# Substitutions in a nanobody against RhaR

The target was the L-rhamnose operon transcriptional activator RhaR from Gammaproteobacteria.

Target sequence: MLLVKEFLDDFPQADVSLEELAQLAGLSPFHLVRTFQKQFGLPPHAYQIQARLRLAKTLLKQGVSISETAQECGFHDQSHLHRHFKKALGITPKQYARP

Starting nanobody, numbered sequentially along the chain: QVQLVESGGGLVQAGGSLRLSCAASGFTDNNYSMWWYRQAPGKEREWVAAISSSGILIWYADSVKGRFTISRDNAKNTVYLQMNSLKPEDTAVYYCNVRKRISSDDYELYWGQGTQVTVSA

Backbone model:
Amino acid sequence: MLLVKEFLDDFPQADVSLEELAQLAGLSPFHLVRTFQKQFGLPPHAYQIQARLRLAKTLLKQGVSISETAQECGFHDQSHLHRHFKKALGITPKQYARP
Amino acid sequence: QVQLVESGGGLVQAGGSLRLSCAASGFTDNNYSMWWYRQAPGKEREWVAAISSSGILIWYADSVKGRFTISRDNAKNTVYLQMNSLKPEDTAVYYCNVRKRISSDDYELYWGQGTQVTVSA
């Protein structure tokens, strides 16, 4: 489980399948999700979204555009980033970035 | 004060090889991932290869899989990029990037100055 968490923390933008993560852990996909959620409180997919949002916050503070931030963090597009960012932080990426 | 110094760039013919290095200094530990990015003229910067803080996890962009190999030497705080079977499309400035998780809510990001790689036909 720590190796899967390290992967998601260090490579949040990675386009990785549940099966690939399960192979890394030496588990079936079903057992990976159950065990990861028990240890870390979230399924791997939800954990990855949080890691992507953490990276997005740093990029926005550094003045990276919203579109470049979405691409760098592995979100499909700016709208995908906007939706998750607002759901998690309560404000839009534009509001979070410096005026 | 953190410094990243890239080296190993140059001019090489297609099919040739180069080995890039990035020496990191000013960190208090090795708990950071190391990344190679590149930027060709007129294009956006793109990631190429990454290696995790433990050195166990390695990830490549599809365009370089099987040709490039990333490794790190934590005793020297240095990451390497072995580039084989080089193509003119690999011509770019190559940048080293360090990513260090500071807290559950924050990362530190550091960039090197870049090293030029030119692959002639």
């Amino acid at each position: 489980m720590l190796l899967v968490k390290e992967f998601l923390d260090d490579f949040p933008q990675a386009d990785v399948s549940l099966e690939e993560l399960a192979q890394l852990a030496g588990l079936s996909p079903f057992h990976l999700v159950r065990t990861f959620q028990k240890q870390f409180g979230l399924p791997p997919h939800a954990y990855q979204i949080q890691a992507r949002l953490r990276l997005a916050k740093t990029l926005l503070k550094q003045g990276v555009s919203i579109s470049e931030t979405a691409q760098e963090c592995g979100f499909h597009d700016q709208s995908h980033l906007h939706r998750h960012f607002k759901k998690a932080l309560g404000i839009t990426p534009k509001q979070y970035a410096r005026p | 004060q953190v410094q990243l110094v890239e080296s190993g760039g140059g001019l090489v013919q297609a099919g040739g090889s180069l080995r890039l290095s990035c020496a990191a200094s000013g960190f208090t530990d090795n708990n950071y991932s190391m990344w190679w990015y590149r930027q060709a003229p007129g294009k956006e910067r793109e990631w190429v290869a990454a290696i995790s803080s433990s050195g166990i996890l390695i990830w490549y962009a599809d365009s370089v899989k099987g040709r490039f190999t990333i490794s790190r030497d934590n005793a020297k705080n240095t990451v390497y990029l072995q580039m084989n079977s080089l193509k003119p499309e690999d011509t770019a400035v190559y940048y080293c990037n360090v990513r260090k998780r500071i807290s559950s809510d924050d990362y530190e990001l550091y960039w090197g100055q870049g090293t030029q790689v030119t692959v002639s036909a």

All structures and outcomes here were predicted by computation, not measured.

Step 1. Given S33→H, the binder was predicted to bind worse, and the starting design remained the incumbent. S33, in CDR1, had rested against target D10. The variant could not be placed reliably on the target, so crowding by the larger ring was only a possible cause.

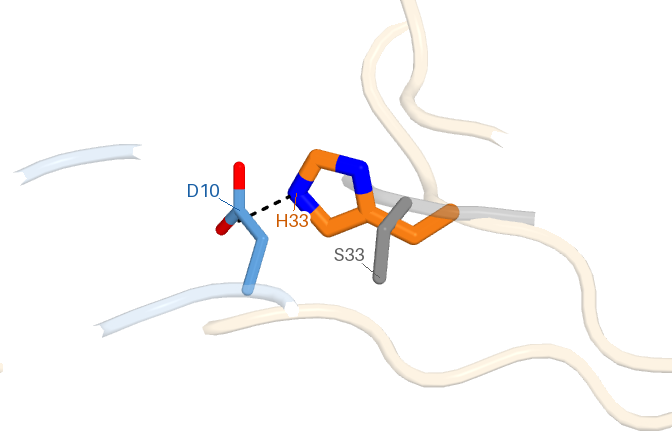
S33→H beside target D10, with the old side chain in gray, the new one in orange and the target in blue. In every panel, a dashed line is a polar contact in that particular model; the description keeps to bonds found in a majority of the models.

Step 2. Applied to the incumbent, I102→V was predicted to be about neutral and was not kept. Neither side chain at this CDR3 position made lasting contact with the target, which probably explained the indifference.

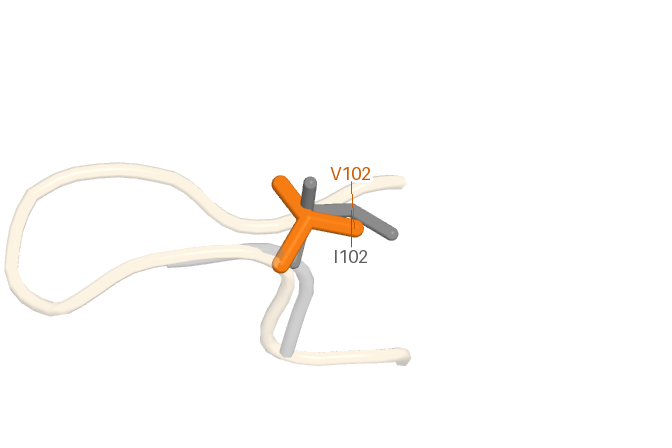
I102→V, with no target residue near enough to be drawn.

Step 3. Modelled binding after R101→Q was about the same, so the incumbent stayed. In CDR3, R101 had formed a salt bridge with target D9 while lying near the like charge of target K5. Glutamine only grazed target D9 and R54, and losing an attraction and a repulsion together may have evened out.

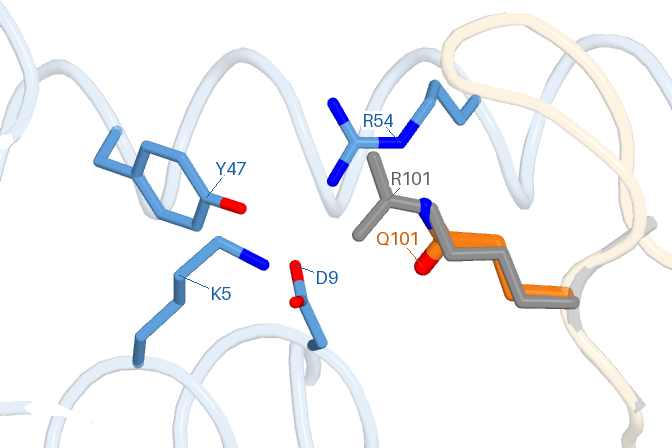
R101→Q with target K5, D9, Y47 and R54.

Step 4. Once R101→Y was in place, the binder was expected to bind much as before, and arginine was retained. Tyrosine gave up the salt bridge to target D9 and lay against target R54 instead. The bridge again appeared dispensable.

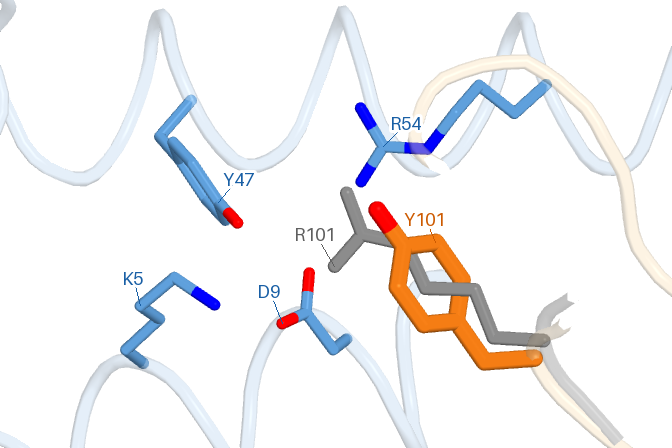
R101→Y with target K5, D9, Y47 and R54.

Step 5. With W59→L, the binder was predicted to bind far better, and the variant became the incumbent. The CDR2 tryptophan had touched target F11 and A14, whereas leucine kept only F11. No new contact explained the gain, though a smaller hydrophobic side chain may have let the binder settle more easily around F11.

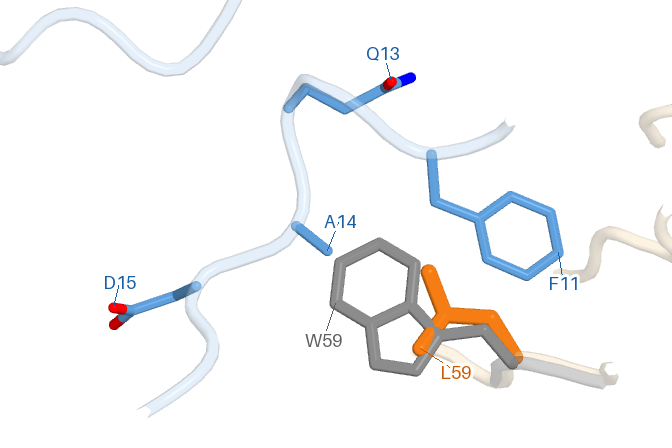
W59→L with target F11, Q13, A14 and D15.

Step 6. Applied together in CDR3, R99→Q + L109→I were predicted to benefit binding, and both were carried forward. Glutamine preserved the hydrogen bond to target Q13 but lost the salt bridge to target E72. Isoleucine covered target L55, T58 and L59, as leucine had. Binder S33 gained a hydrogen bond to the backbone of target D10, and binder Y107 gained contact with target P12. This suggested closer seating, for which neither substitution could be credited alone.

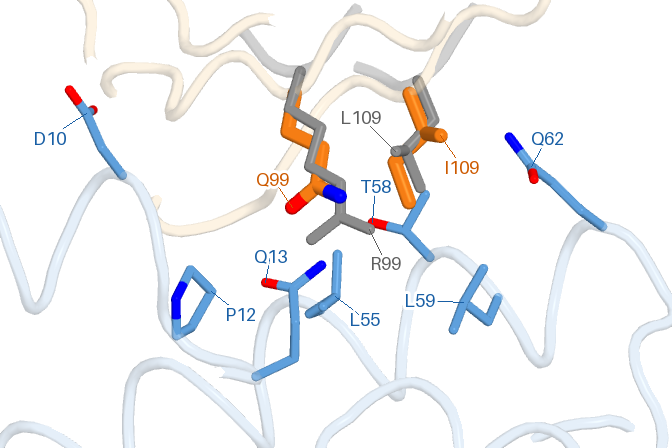
R99→Q + L109→I with target residues including Q13, L55, T58 and L59.

Step 7. Computed binding after D106→Q was essentially unchanged, and the substitution was set aside. The CDR3 aspartate had formed a salt bridge with target K57, while glutamine merely brushed target R54 and T58. The pair seemed to contribute little, as is common where water competes for charges.

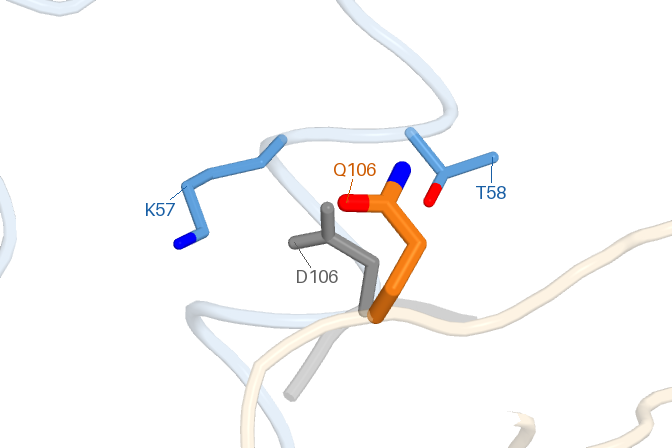
D106→Q with target K57 and T58.

Step 8. Once Y107→W was introduced, the binder was predicted to bind far more loosely, so tyrosine stayed. Tryptophan kept this CDR3 position's packing against target P12, R54 and L55 and its backbone hydrogen bond to target T58, but lost the hydrogen bond to the backbone of target D9. The links from binder Y37 to target E72 and binder D106 to target K57 also disappeared, suggesting that the larger ring shifted the binder.

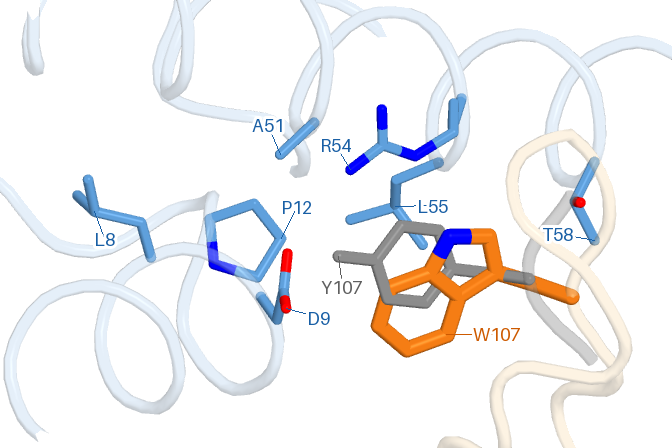
Y107→W with target residues including D9, P12, R54, L55 and T58.

Step 9. Given S54→A + Q99→F, the binder was expected to bind far worse, and the pair was dropped. S54, in CDR2, had hydrogen-bonded to target E6 through both side chain and backbone, and binder Q99 had bonded to target Q13. Neither new side chain could form such bonds, but the variant had no dependable modelled placement, and the loss could not be assigned to either one.

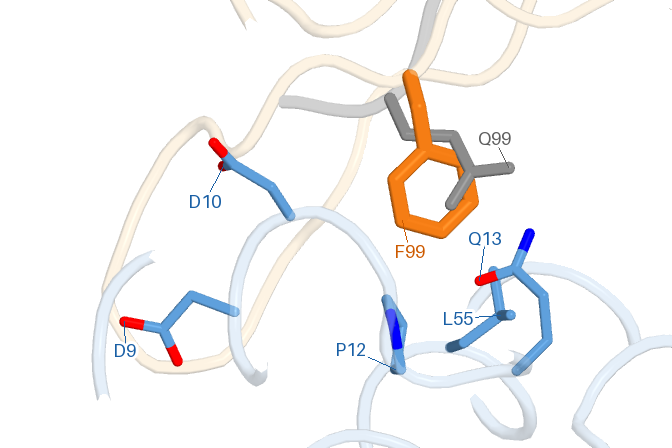
Q99→F with target D9, D10, P12, Q13 and L55.

Step 10. Applied to the incumbent, S33→E was predicted to be highly detrimental and was rejected. Serine had sat against target D10 and hydrogen-bonded to its backbone. No trustworthy complex emerged for glutamate. As histidine had also fared poorly, limited room was a plausible cause, perhaps compounded here by repulsion from D10.

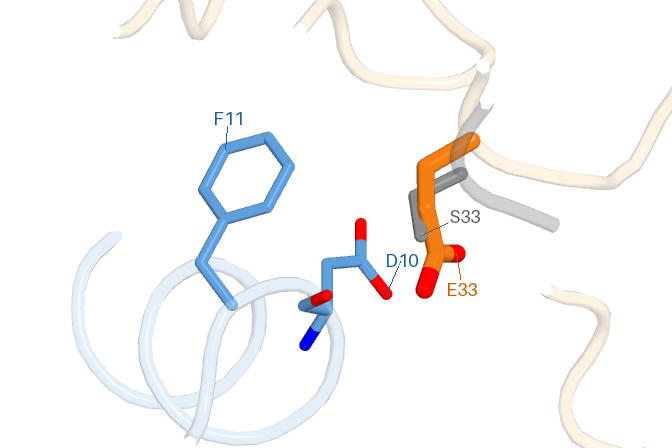
S33→E with target D10 and F11.

Step 11. Predicted binding after L57→W was weaker, and leucine was kept. This CDR2 residue had nestled against target E6, F7, F11 and L24. Tryptophan retained those contacts and added target L3, including a hydrogen bond to its backbone. However, binder S52 lost its packing against target E6, binder S54 its backbone bond to that residue, and binder Y37 its bond to target E72. The extra bulk apparently cost more elsewhere than it gained locally.

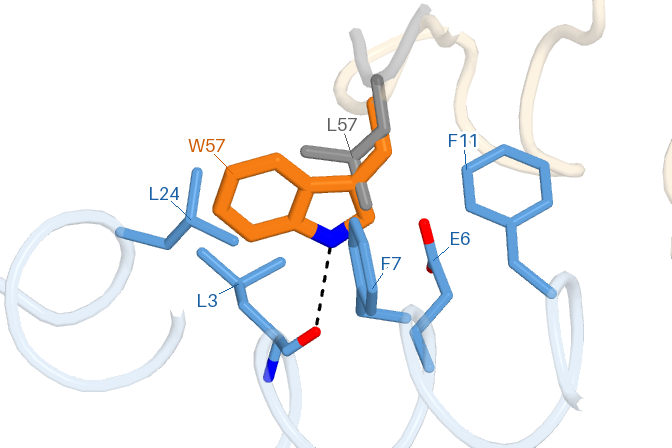
L57→W with target L3, E6, F7, F11 and L24.

Step 12. Once S54→R was made, the binder was predicted to hold the target far more loosely, and the incumbent stood. A salt bridge to target E6 replaced serine's hydrogen bonds to it. Although the backbone of binder S104 gained a bond to target R54, binder Y37, S52 and D106 lost interactions with target E72, E6 and K57, respectively. A complementary charge seemed a poor exchange for a short residue's close fit.

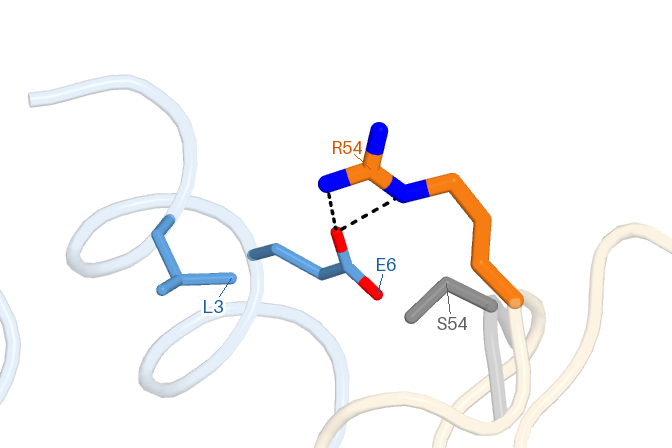
Binder S54→R with target L3 and E6.

Step 13. With Y107→Q, the binder was expected to bind about as well, and tyrosine was retained. Glutamine lost the contacts with target D9 and P12 but kept those with target R54, L55 and T58, adding a hydrogen bond to R54. Binder R101 also came against target R54, and the salt bridge to target K57 passed from binder D106 to D105. These exchanges may have compensated for the missing ring.

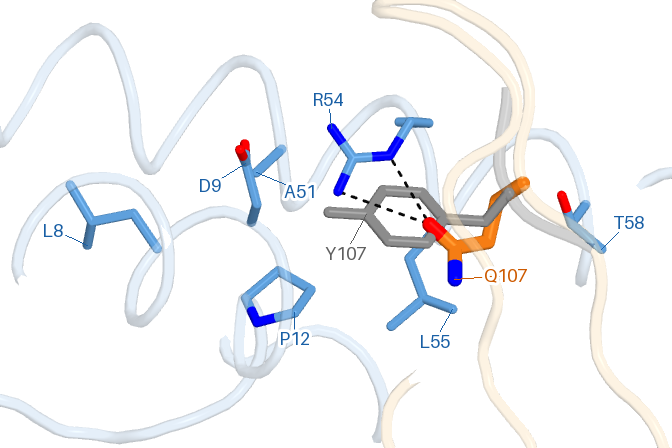
Y107→Q with target residues including D9, P12, R54, L55 and T58.

Step 14. Applied as a pair, S52→Y + D105→W were predicted to harm binding greatly and were discarded. S52, in CDR2, had hydrogen-bonded to target E6 while tucked against target D10 and F11, whereas binder D105 only skimmed target R54 and K57. Crowding at position 52 seemed the likelier cause, but the variant's placement was uncertain and neither substitution was tested alone.

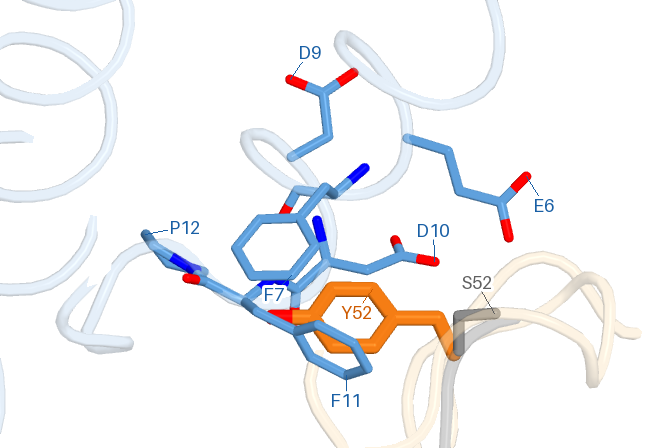
S52→Y laid onto the incumbent's pose, with target residues including E6, D10 and F11.

Step 15. Modelled binding after A50→T + D106→Q was far weaker, and neither was kept. Threonine, in CDR2, touched target F11 as alanine had, while glutamine again lost the bridge to target K57. Target E72 exchanged its hydrogen bond with binder Y37 for a salt bridge with binder R45. Since D106→Q alone had been neutral on this incumbent, suspicion fell on the branched threonine beside F11, alone or in combination.

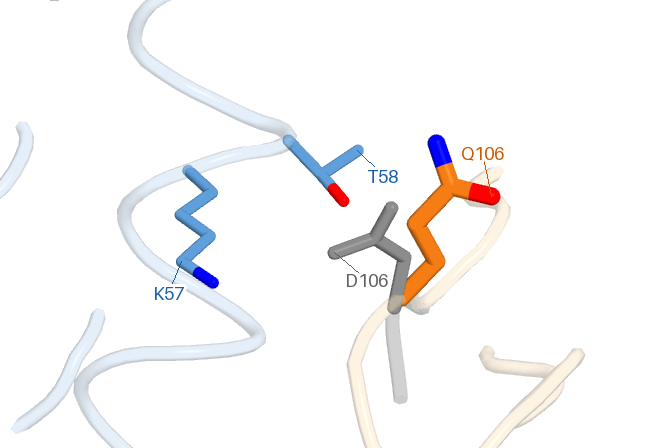
D106→Q with target K57 and T58.

Step 16. Once D105→N was in place, the binder was predicted to bind more tightly, and this became the incumbent. The CDR3 aspartate had scarcely reached target R54 and K57, whereas asparagine settled against R54. Binder Q99 gained contact with target L55, and a close approach between the positive charges of binder R101 and target R54 vanished. Better local fit may have outweighed the loss of a negative charge near basic residues.

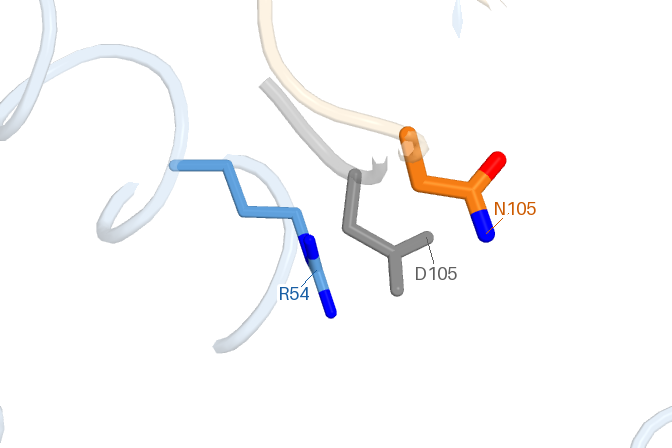
D105→N with target R54.

Step 17. Given I58→M + Y107→F, the binder was expected to bind far worse, and the incumbent was unchanged. I58, in CDR2, had only glanced off target F11, and methionine made no lasting contact. Phenylalanine lost the hydrogen bond to the backbone of target D9 and the packing against target P12 and A51. Binder S33 and Q99 also drew away from target F11 and L55, respectively. The missing hydroxyl was a plausible cause, but glutamine had managed without that bond, and methionine's part could not be excluded.

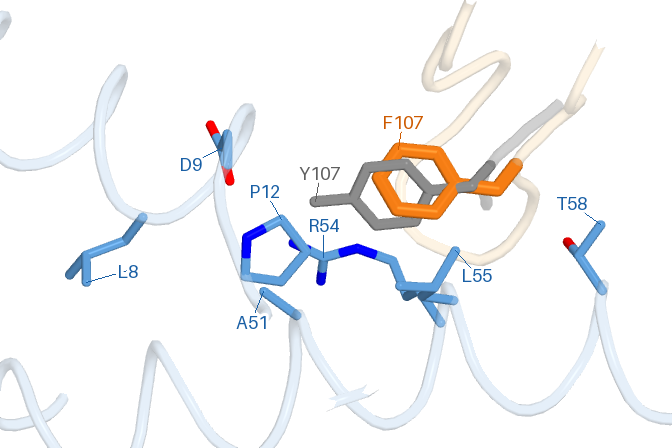
Y107→F with target residues including D9, P12, A51, R54 and L55.

The best design carried W59→L + R99→Q + D105→N + L109→I. It was predicted to bind far better than the start, with a confidently modelled interface.

Final sequence: QVQLVESGGGLVQAGGSLRLSCAASGFTDNNYSMWWYRQAPGKEREWVAAISSSGILILYADSVKGRFTISRDNAKNTVYLQMNSLKPEDTAVYYCNVQKRISSNDYEIYWGQGTQVTVSA

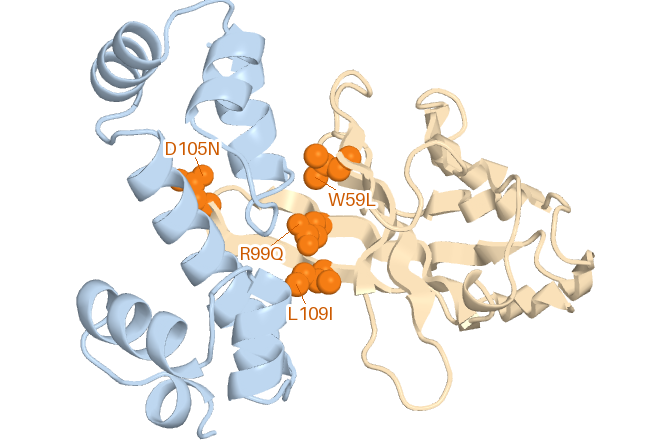
The final complex, with the target in pale blue, the binder in pale orange and the substituted side chains as orange spheres.

The predictions favored modestly sized side chains around target E6, D10 and F11. Binder S33, S52, S53 and S54 supplied short hydrogen bonds to the acidic pair, while binder W35, A50, L57 and L59 surrounded F11. Leucine in place of tryptophan at binder position 59 gave the largest predicted gain. Framework Y37 hydrogen-bonded to target E72, a link missing from several poorer variants.

In CDR3, the predictions favored glutamine at 99 facing target Q13 together with isoleucine at 109 against target L55, T58 and L59, and neutral asparagine at 105 beside target R54. Binder position 107 suited tyrosine or glutamine, each of which both packed and hydrogen-bonded through its side chain. Binder positions 101, 102 and 106 tolerated the single substitutions tried.

The main thing to avoid was added bulk at binder positions 33, 54, 57 and 107, and probably at 50 and 52, where the evidence came only from paired substitutions. Close fit appeared to matter more to predicted binding than salt bridges did.